Engineer: This site on a Ktedonobacter response regulator transcription factor mixes arginines with leucines and alanines, mostly on helices. How does a nanobody accommodate positive charge so close to nonpolar surface?

The target sequence is MQPEVAQEQKNRTASSPSTPALLDPLTTQEQRVLRLLAAGQTYVEMAQTLIVSRNTIKTQVSSIYRKLGVSRRAEAIALAQRLSLL

The starting nanobody is EVKLVESGGGLVQPGGSLRLSCAASGSTFPFKLMGWYRQTPGKQRDLVADITSGGSTLYGDSVKGRFTISRDNTKNTVYLQMNSLKPEDTAVYYCYGALGAGSMYWGQGTQVTVSS

Computed backbone of the complex, before any changes:
């Protein structure tokens, strides 16, 4: 059996999709929060924009950081740009 | 002075299509984020779609597959193509944009009415 996979993998190292292969992907709400965070909104402003509590925003941002494996806003934005989430 | 001006709203029958436009004037830079929210009386504001300066799009669940957001950088304009319209899509549609550093701009809104 020729491993078509080996030859095809060589030829099919196609560009990674813009959607990252996270173990725990961002939910739609987390993606909304990430995009507003990257656009410079504060937690209070995001809460007003999305019509949720500030505590909800804090929870969403914490979840985003955990899923991205980062601990700071600048790291989250930089990684999200590399993964084409922004 | 930065302004967002919407156009393209109107009355349409269910199953029909509309194309909304939002032209940004007074800004020499592309917005980091541009998009559309909609407001139905008595309901919370609802995300329709947005698009980043890098071209990344996000859609609300109720419009995914029916609406398409796009940008034209030469005209500094964002578009929303709305297909397969339903009565539930009836709302005032507001364009919004973020330049950065907490600067959020909103248009005046355009009415979309889907009625048989």

Analyst: Arginine offers both a charged tip to pair with and a hydrocarbon stem to lie against. Every effect here rests on a computed assessment of a predicted interface, so neither structures nor outcomes are measured. Numbering runs sequentially along each chain, without an antibody scheme.

Engineer: What do the replacements D50E, S56W and T57Y do in the binder's CDR2?

Analyst: This candidate is predicted to bind far worse. Originally, D50 forms a salt bridge with target R35, T57 grazes it, and S56 hydrogen bonds to R35 and the target's L85 backbone. No reliable pose emerges afterwards, perhaps because the larger side chains crowd the arginine.

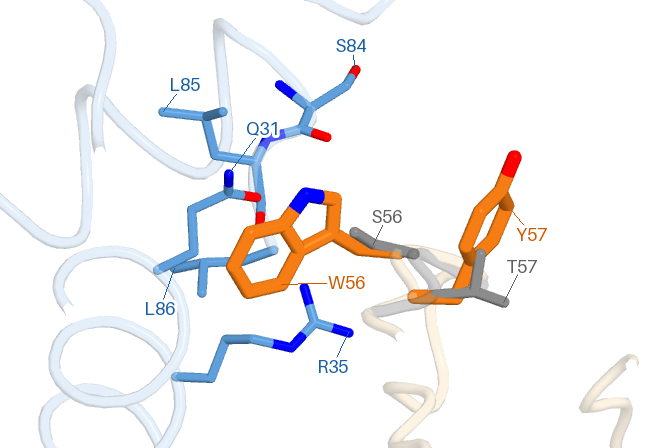
S56W and T57Y are overlaid on the earlier pose, with old side chains gray, new ones orange and target residues, including R35 and L85, blue. Here and below, any dashes link polar atoms that lie close in one sampled model; the description keeps to bonds found in a majority of the models.

Engineer: What about L33I in CDR1, with T52D and L58V in CDR2?

Analyst: Predicted binding is much worse. In the working design, L33 rests on target R35, T52 on target L86, and L58 on target Q31, R32 and R35. Altered shapes and a charge beside leucine may spoil that packing, though the new placement is uncertain.

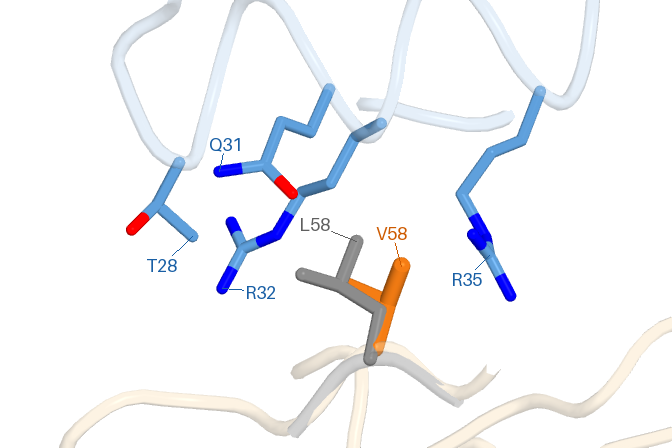
L58V is overlaid on the earlier pose near target Q31, R32 and R35.

Engineer: And T52E and S56L, with G102H in CDR3?

Analyst: It is expected to bind far worse. G102 starts with a backbone hydrogen bond to target G40, and the candidate has no dependable pose. Histidine may restrict that backbone, while leucine lacks serine's hydroxyl.

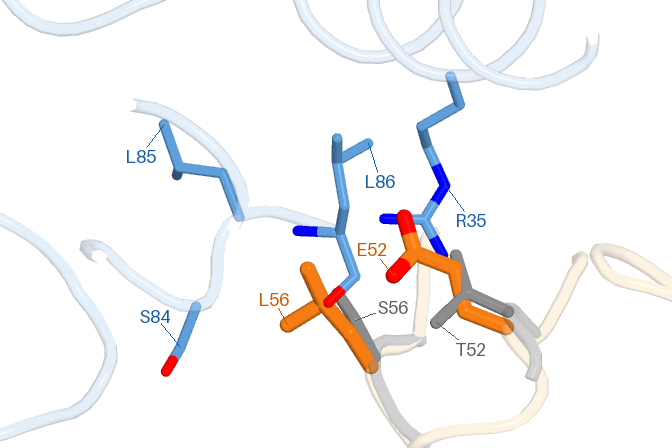
S56L and T52E appear on the earlier pose beside target R35 and L86.

Engineer: How do D50E, T52W and A101F fare?

Analyst: Far worse, by prediction. A101 in CDR3 only brushes target A39 and G40 beforehand. Two large rings and a longer acid may not fit, but the new contacts cannot be trusted.

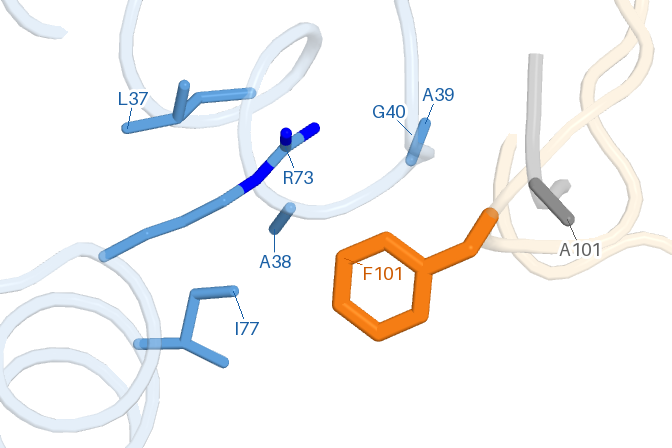
A101F is shown with target A38, A39 and G40.

Engineer: Suppose the replacements are L33T, D50M and A101T.

Analyst: Modelled binding becomes much worse, with no settled pose. Methionine cannot keep D50's salt bridge, and threonine offers target R35 less nonpolar surface than L33, so the arginine plausibly loses both kinds of support.

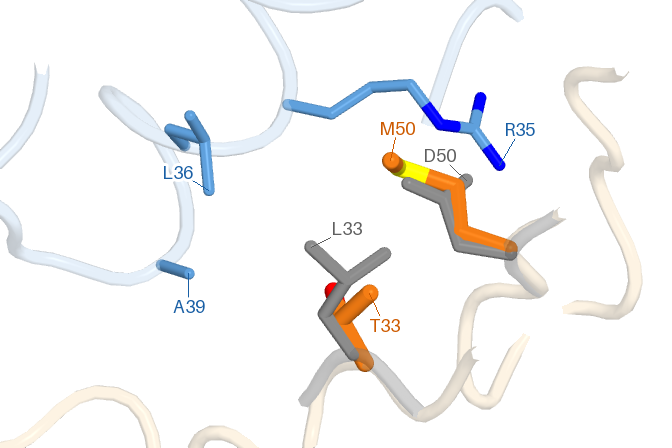
L33T and D50M are superimposed on the earlier pose near target R35, L36 and A39.

Engineer: What happens with L33R, D50V and L58K?

Analyst: The candidate is predicted to bind far worse. The acid paired with target R35 disappears, and the leucines against it become positive. Repulsion is a reasonable inference, although the binder cannot be confidently placed.

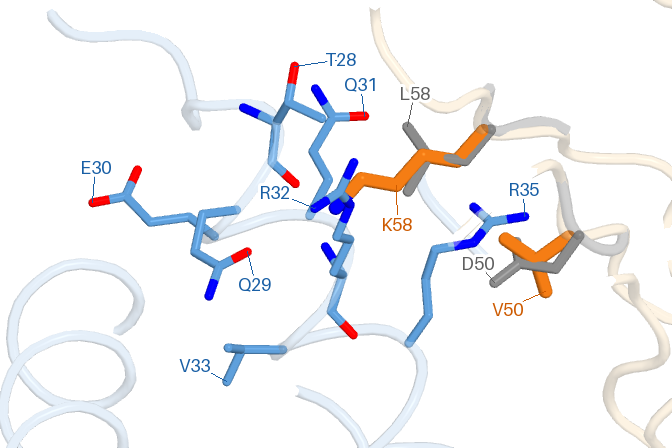
L58K and D50V are laid onto the earlier pose near target R32 and R35.

Engineer: And L33Q, D50T and G102T?

Analyst: Again the prediction is much worse binding, without a clear pose. Neutral polar groups probably cannot substitute for leucine's packing and aspartate's charge at target R35, though losing the glycine beside target G40 could also matter.

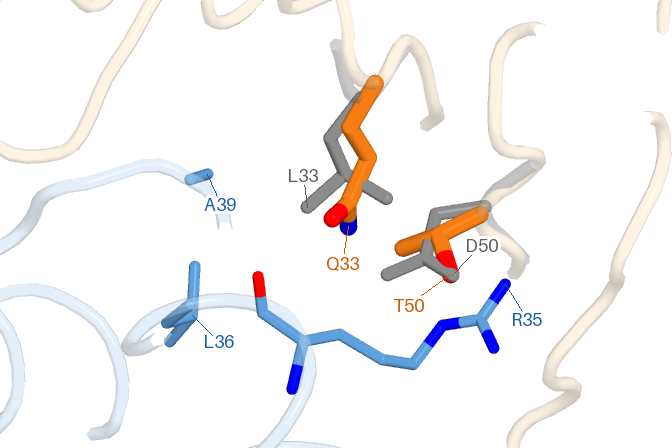
L33Q and D50T appear on the earlier pose with target R35, L36 and A39.

Engineer: What does D50E do alongside T57E?

Analyst: The pair is predicted to bind worse. Position 50 stays negative, and another acid replaces the threonine skimming target R35, yet the pose becomes unreliable. Charge alone seems insufficient, and aspartate's shorter reach may matter.

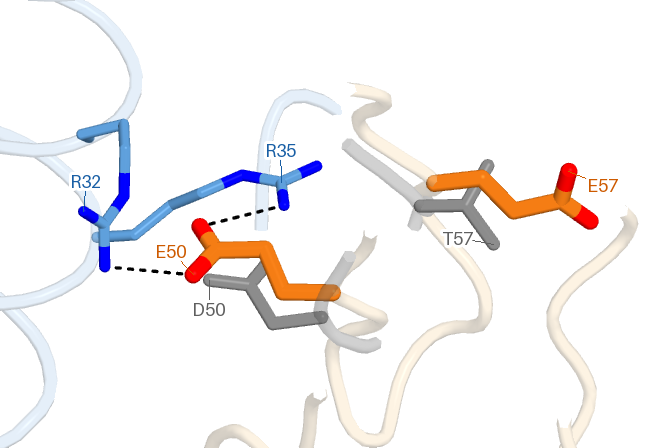
D50E and T57E are shown with target R32 and R35.

Engineer: Next is F29L in CDR1, with S53L and T57P in CDR2.

Analyst: This is predicted to bind better, and becomes the working design. Positions 29 and 53 have no steady target contact before or after, and 57 still just grazes target R35. Elsewhere, binder K32 gains packing against target A39, and binder L33 against target L36. The loops may settle differently, but no single replacement can take credit.

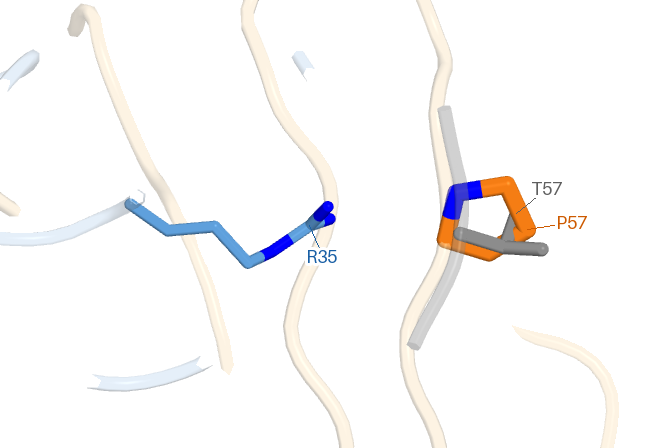
T57P is shown beside target R35.

Engineer: From there, what about T52Q with G100N in CDR3?

Analyst: Expected binding is far worse. T52 lies against target L86 beforehand, and G100 skims target A39 and G40. With no trustworthy pose afterwards, crowding at either spot is only a possibility.

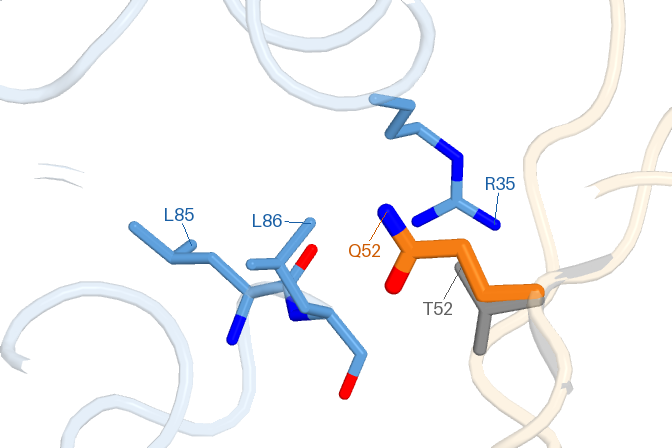
T52Q is overlaid on the earlier pose near target R35, L85 and L86.

Engineer: How about K32R in CDR1, with T52S and Y59L in CDR2?

Analyst: That candidate is predicted to bind worse. Position 32 still meets target A39, but serine, lacking threonine's methyl, hardly reaches target L86. L59 newly brushes target T28, to which binder D61 gains a hydrogen bond. Losses apparently outweigh this: binder L33 leaves target L36, and framework Q44 and R45 lose contacts with target I51 and Q48, respectively.

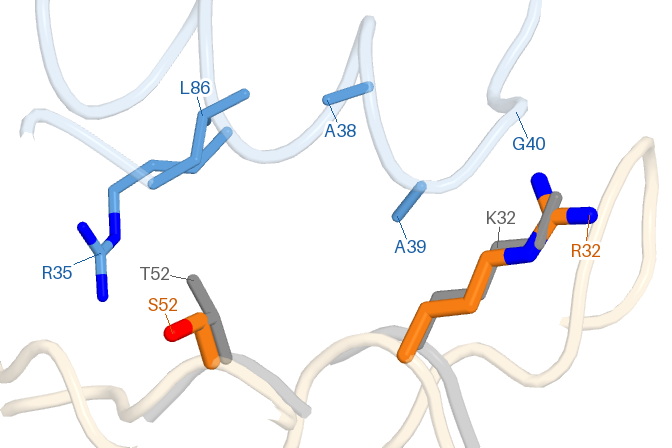
K32R and T52S are shown with target R35, A39 and L86.

Engineer: What follows from K32V and S56A?

Analyst: Predicted binding is better, and both carry forward. Valine keeps lysine's contact with target A39. Alanine gives up serine's side-chain hydrogen bond to target R35 and its packing on L86, but retains the backbone bond to R35. Binder T52 now rests on that arginine, while A101 and G102 gain backbone hydrogen bonds with target A39. Smaller side chains may let the loops seat more closely.

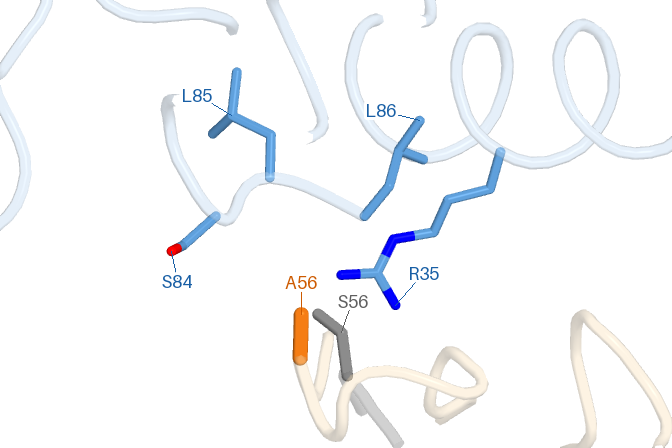
S56A is shown with target R35, L85 and L86.

Engineer: And L33F, P57T and A101G?

Analyst: Together they are predicted to bind better, giving a new working design. F33 spans target R35 and L36, where leucine covers only R35, so the broader ring seems to suit this surface. The restored T57 stays peripheral, and G101 keeps the backbone bond to target A39. Binder V32 adds packing on target A38, A56 on target L85, and G102 hydrogen bonds to target Q41. Framework contacts with target Q48 and I51 are lost.

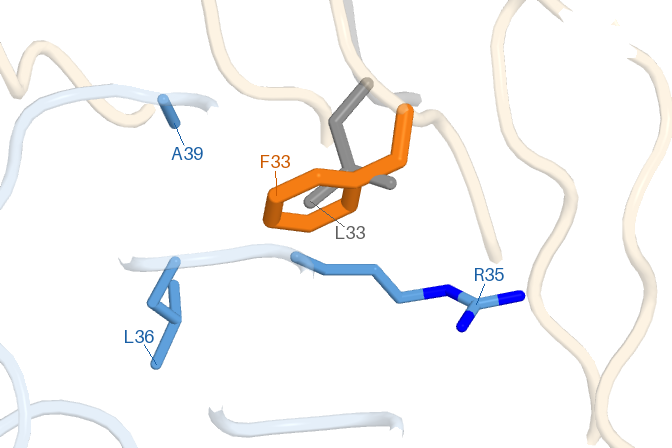
L33F is shown with target R35, L36 and A39.

Engineer: What do V32M and T57W change?

Analyst: Binding is modelled as worse. Methionine covers the same target A38 and A39 as valine, and tryptophan, like threonine, only grazes target R35. Framework L47 gains packing on target R32, but binder G102 loses its bond to target Q41, which may contribute.

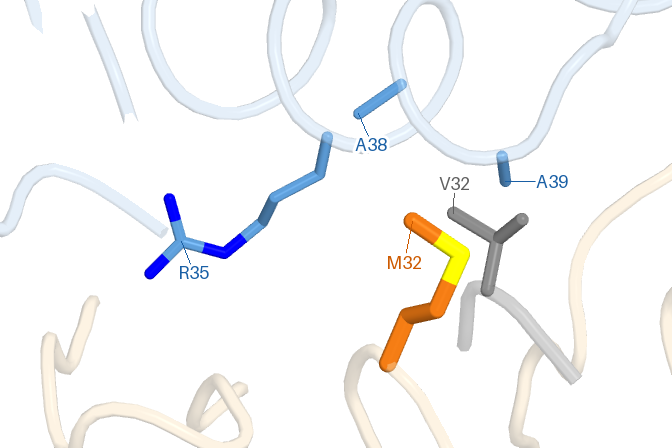
V32M is shown near target R35, A38 and A39.

Engineer: Consider G54H in CDR2, with T57P and G101D.

Analyst: The prediction is far worse binding. Positions 54 and 57 remain marginal, but D101 loses glycine's backbone bond to target A39. Binder A56 also leaves target L85, although L47 gains target R32. Since proline is tolerated earlier, aspartate is a likelier cause, with histidine not excluded.

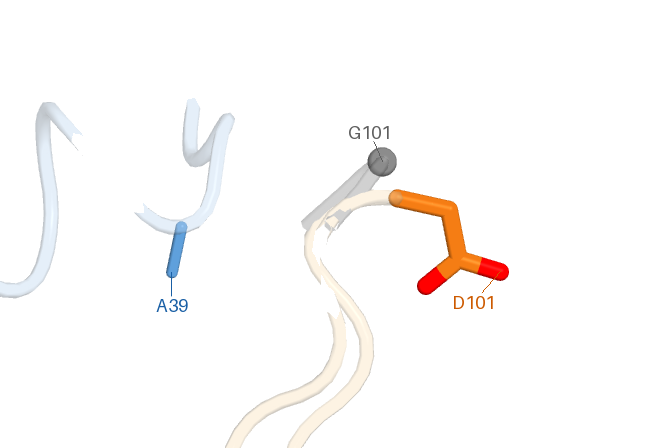
G101D is shown beside target A39.

Engineer: What about T52S with G101A?

Analyst: This pair is expected to bind much worse, and its pose is unresolved. Serine may weaken T52's packing on target R35 and L86. Alanine at 101 makes the same bond as glycine to target A39 in an earlier design, so suspicion leans toward serine, but the contacts do not explain so large a drop.

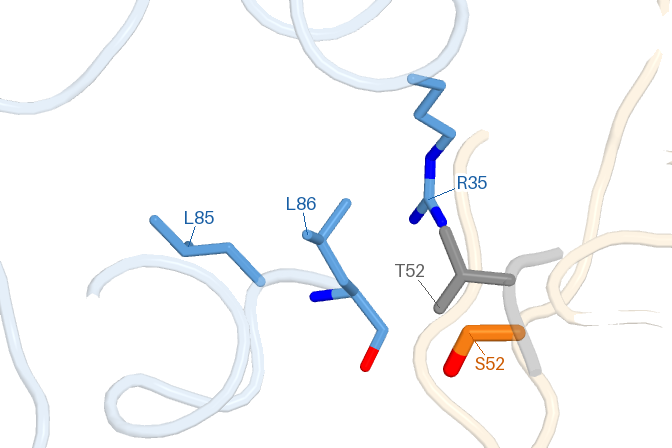
T52S is shown with target R35, L85 and L86.

Engineer: And D50W, A56I and G101H?

Analyst: Far worse binding is predicted, with no credible pose. The salt bridge to target R35 becomes impossible, and added bulk may obstruct the close approach of A56 to target L85 and L86, and of G101 to target A39.

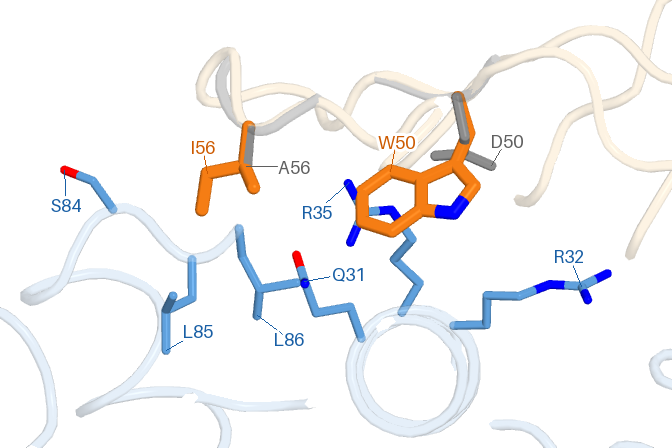
D50W and A56I are laid onto the earlier pose near target R35, L85 and L86.

Engineer: Which design comes out best overall?

Analyst: The one carrying F29L, K32V, L33F, S53L, S56A and A101G. It is predicted to bind far better than the start, with a confidently modelled interface.

Its sequence is EVKLVESGGGLVQPGGSLRLSCAASGSTLPFVFMGWYRQTPGKQRDLVADITLGGATLYGDSVKGRFTISRDNTKNTVYLQMNSLKPEDTAVYYCYGALGGGSMYWGQGTQVTVSS

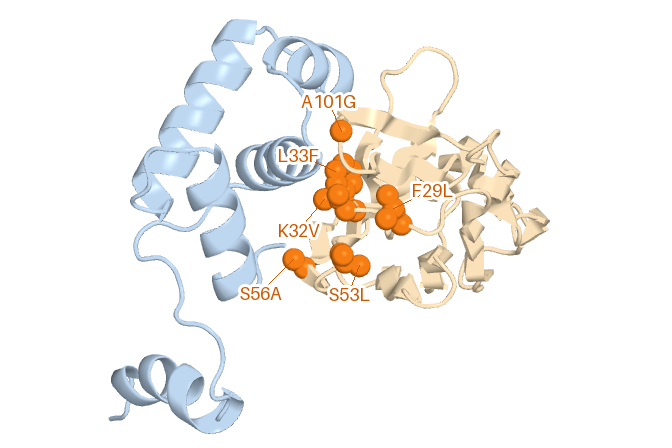
The final complex shows the target in pale blue and the binder in pale orange, with side chains that differ from the start as orange spheres.

Engineer: So what does this target want from a binder?

Analyst: The predictions favor surrounding target R35 with a short acid at binder position 50, packing from F33, T52 and L58, and a backbone hydrogen bond from a small residue at 56. F33 also reaches target L36, while T52 and A56 cover target L86. Alongside, they favor compact V32 against target A38 and A39, and glycines at 101 and 102 that bond backbone to backbone with A39.

They disfavor combinations that replace D50 or T52, put positive charge around target R35, or add bulk at 56, 101 or 102. Because replacements always come in groups, each individual preference remains an inference.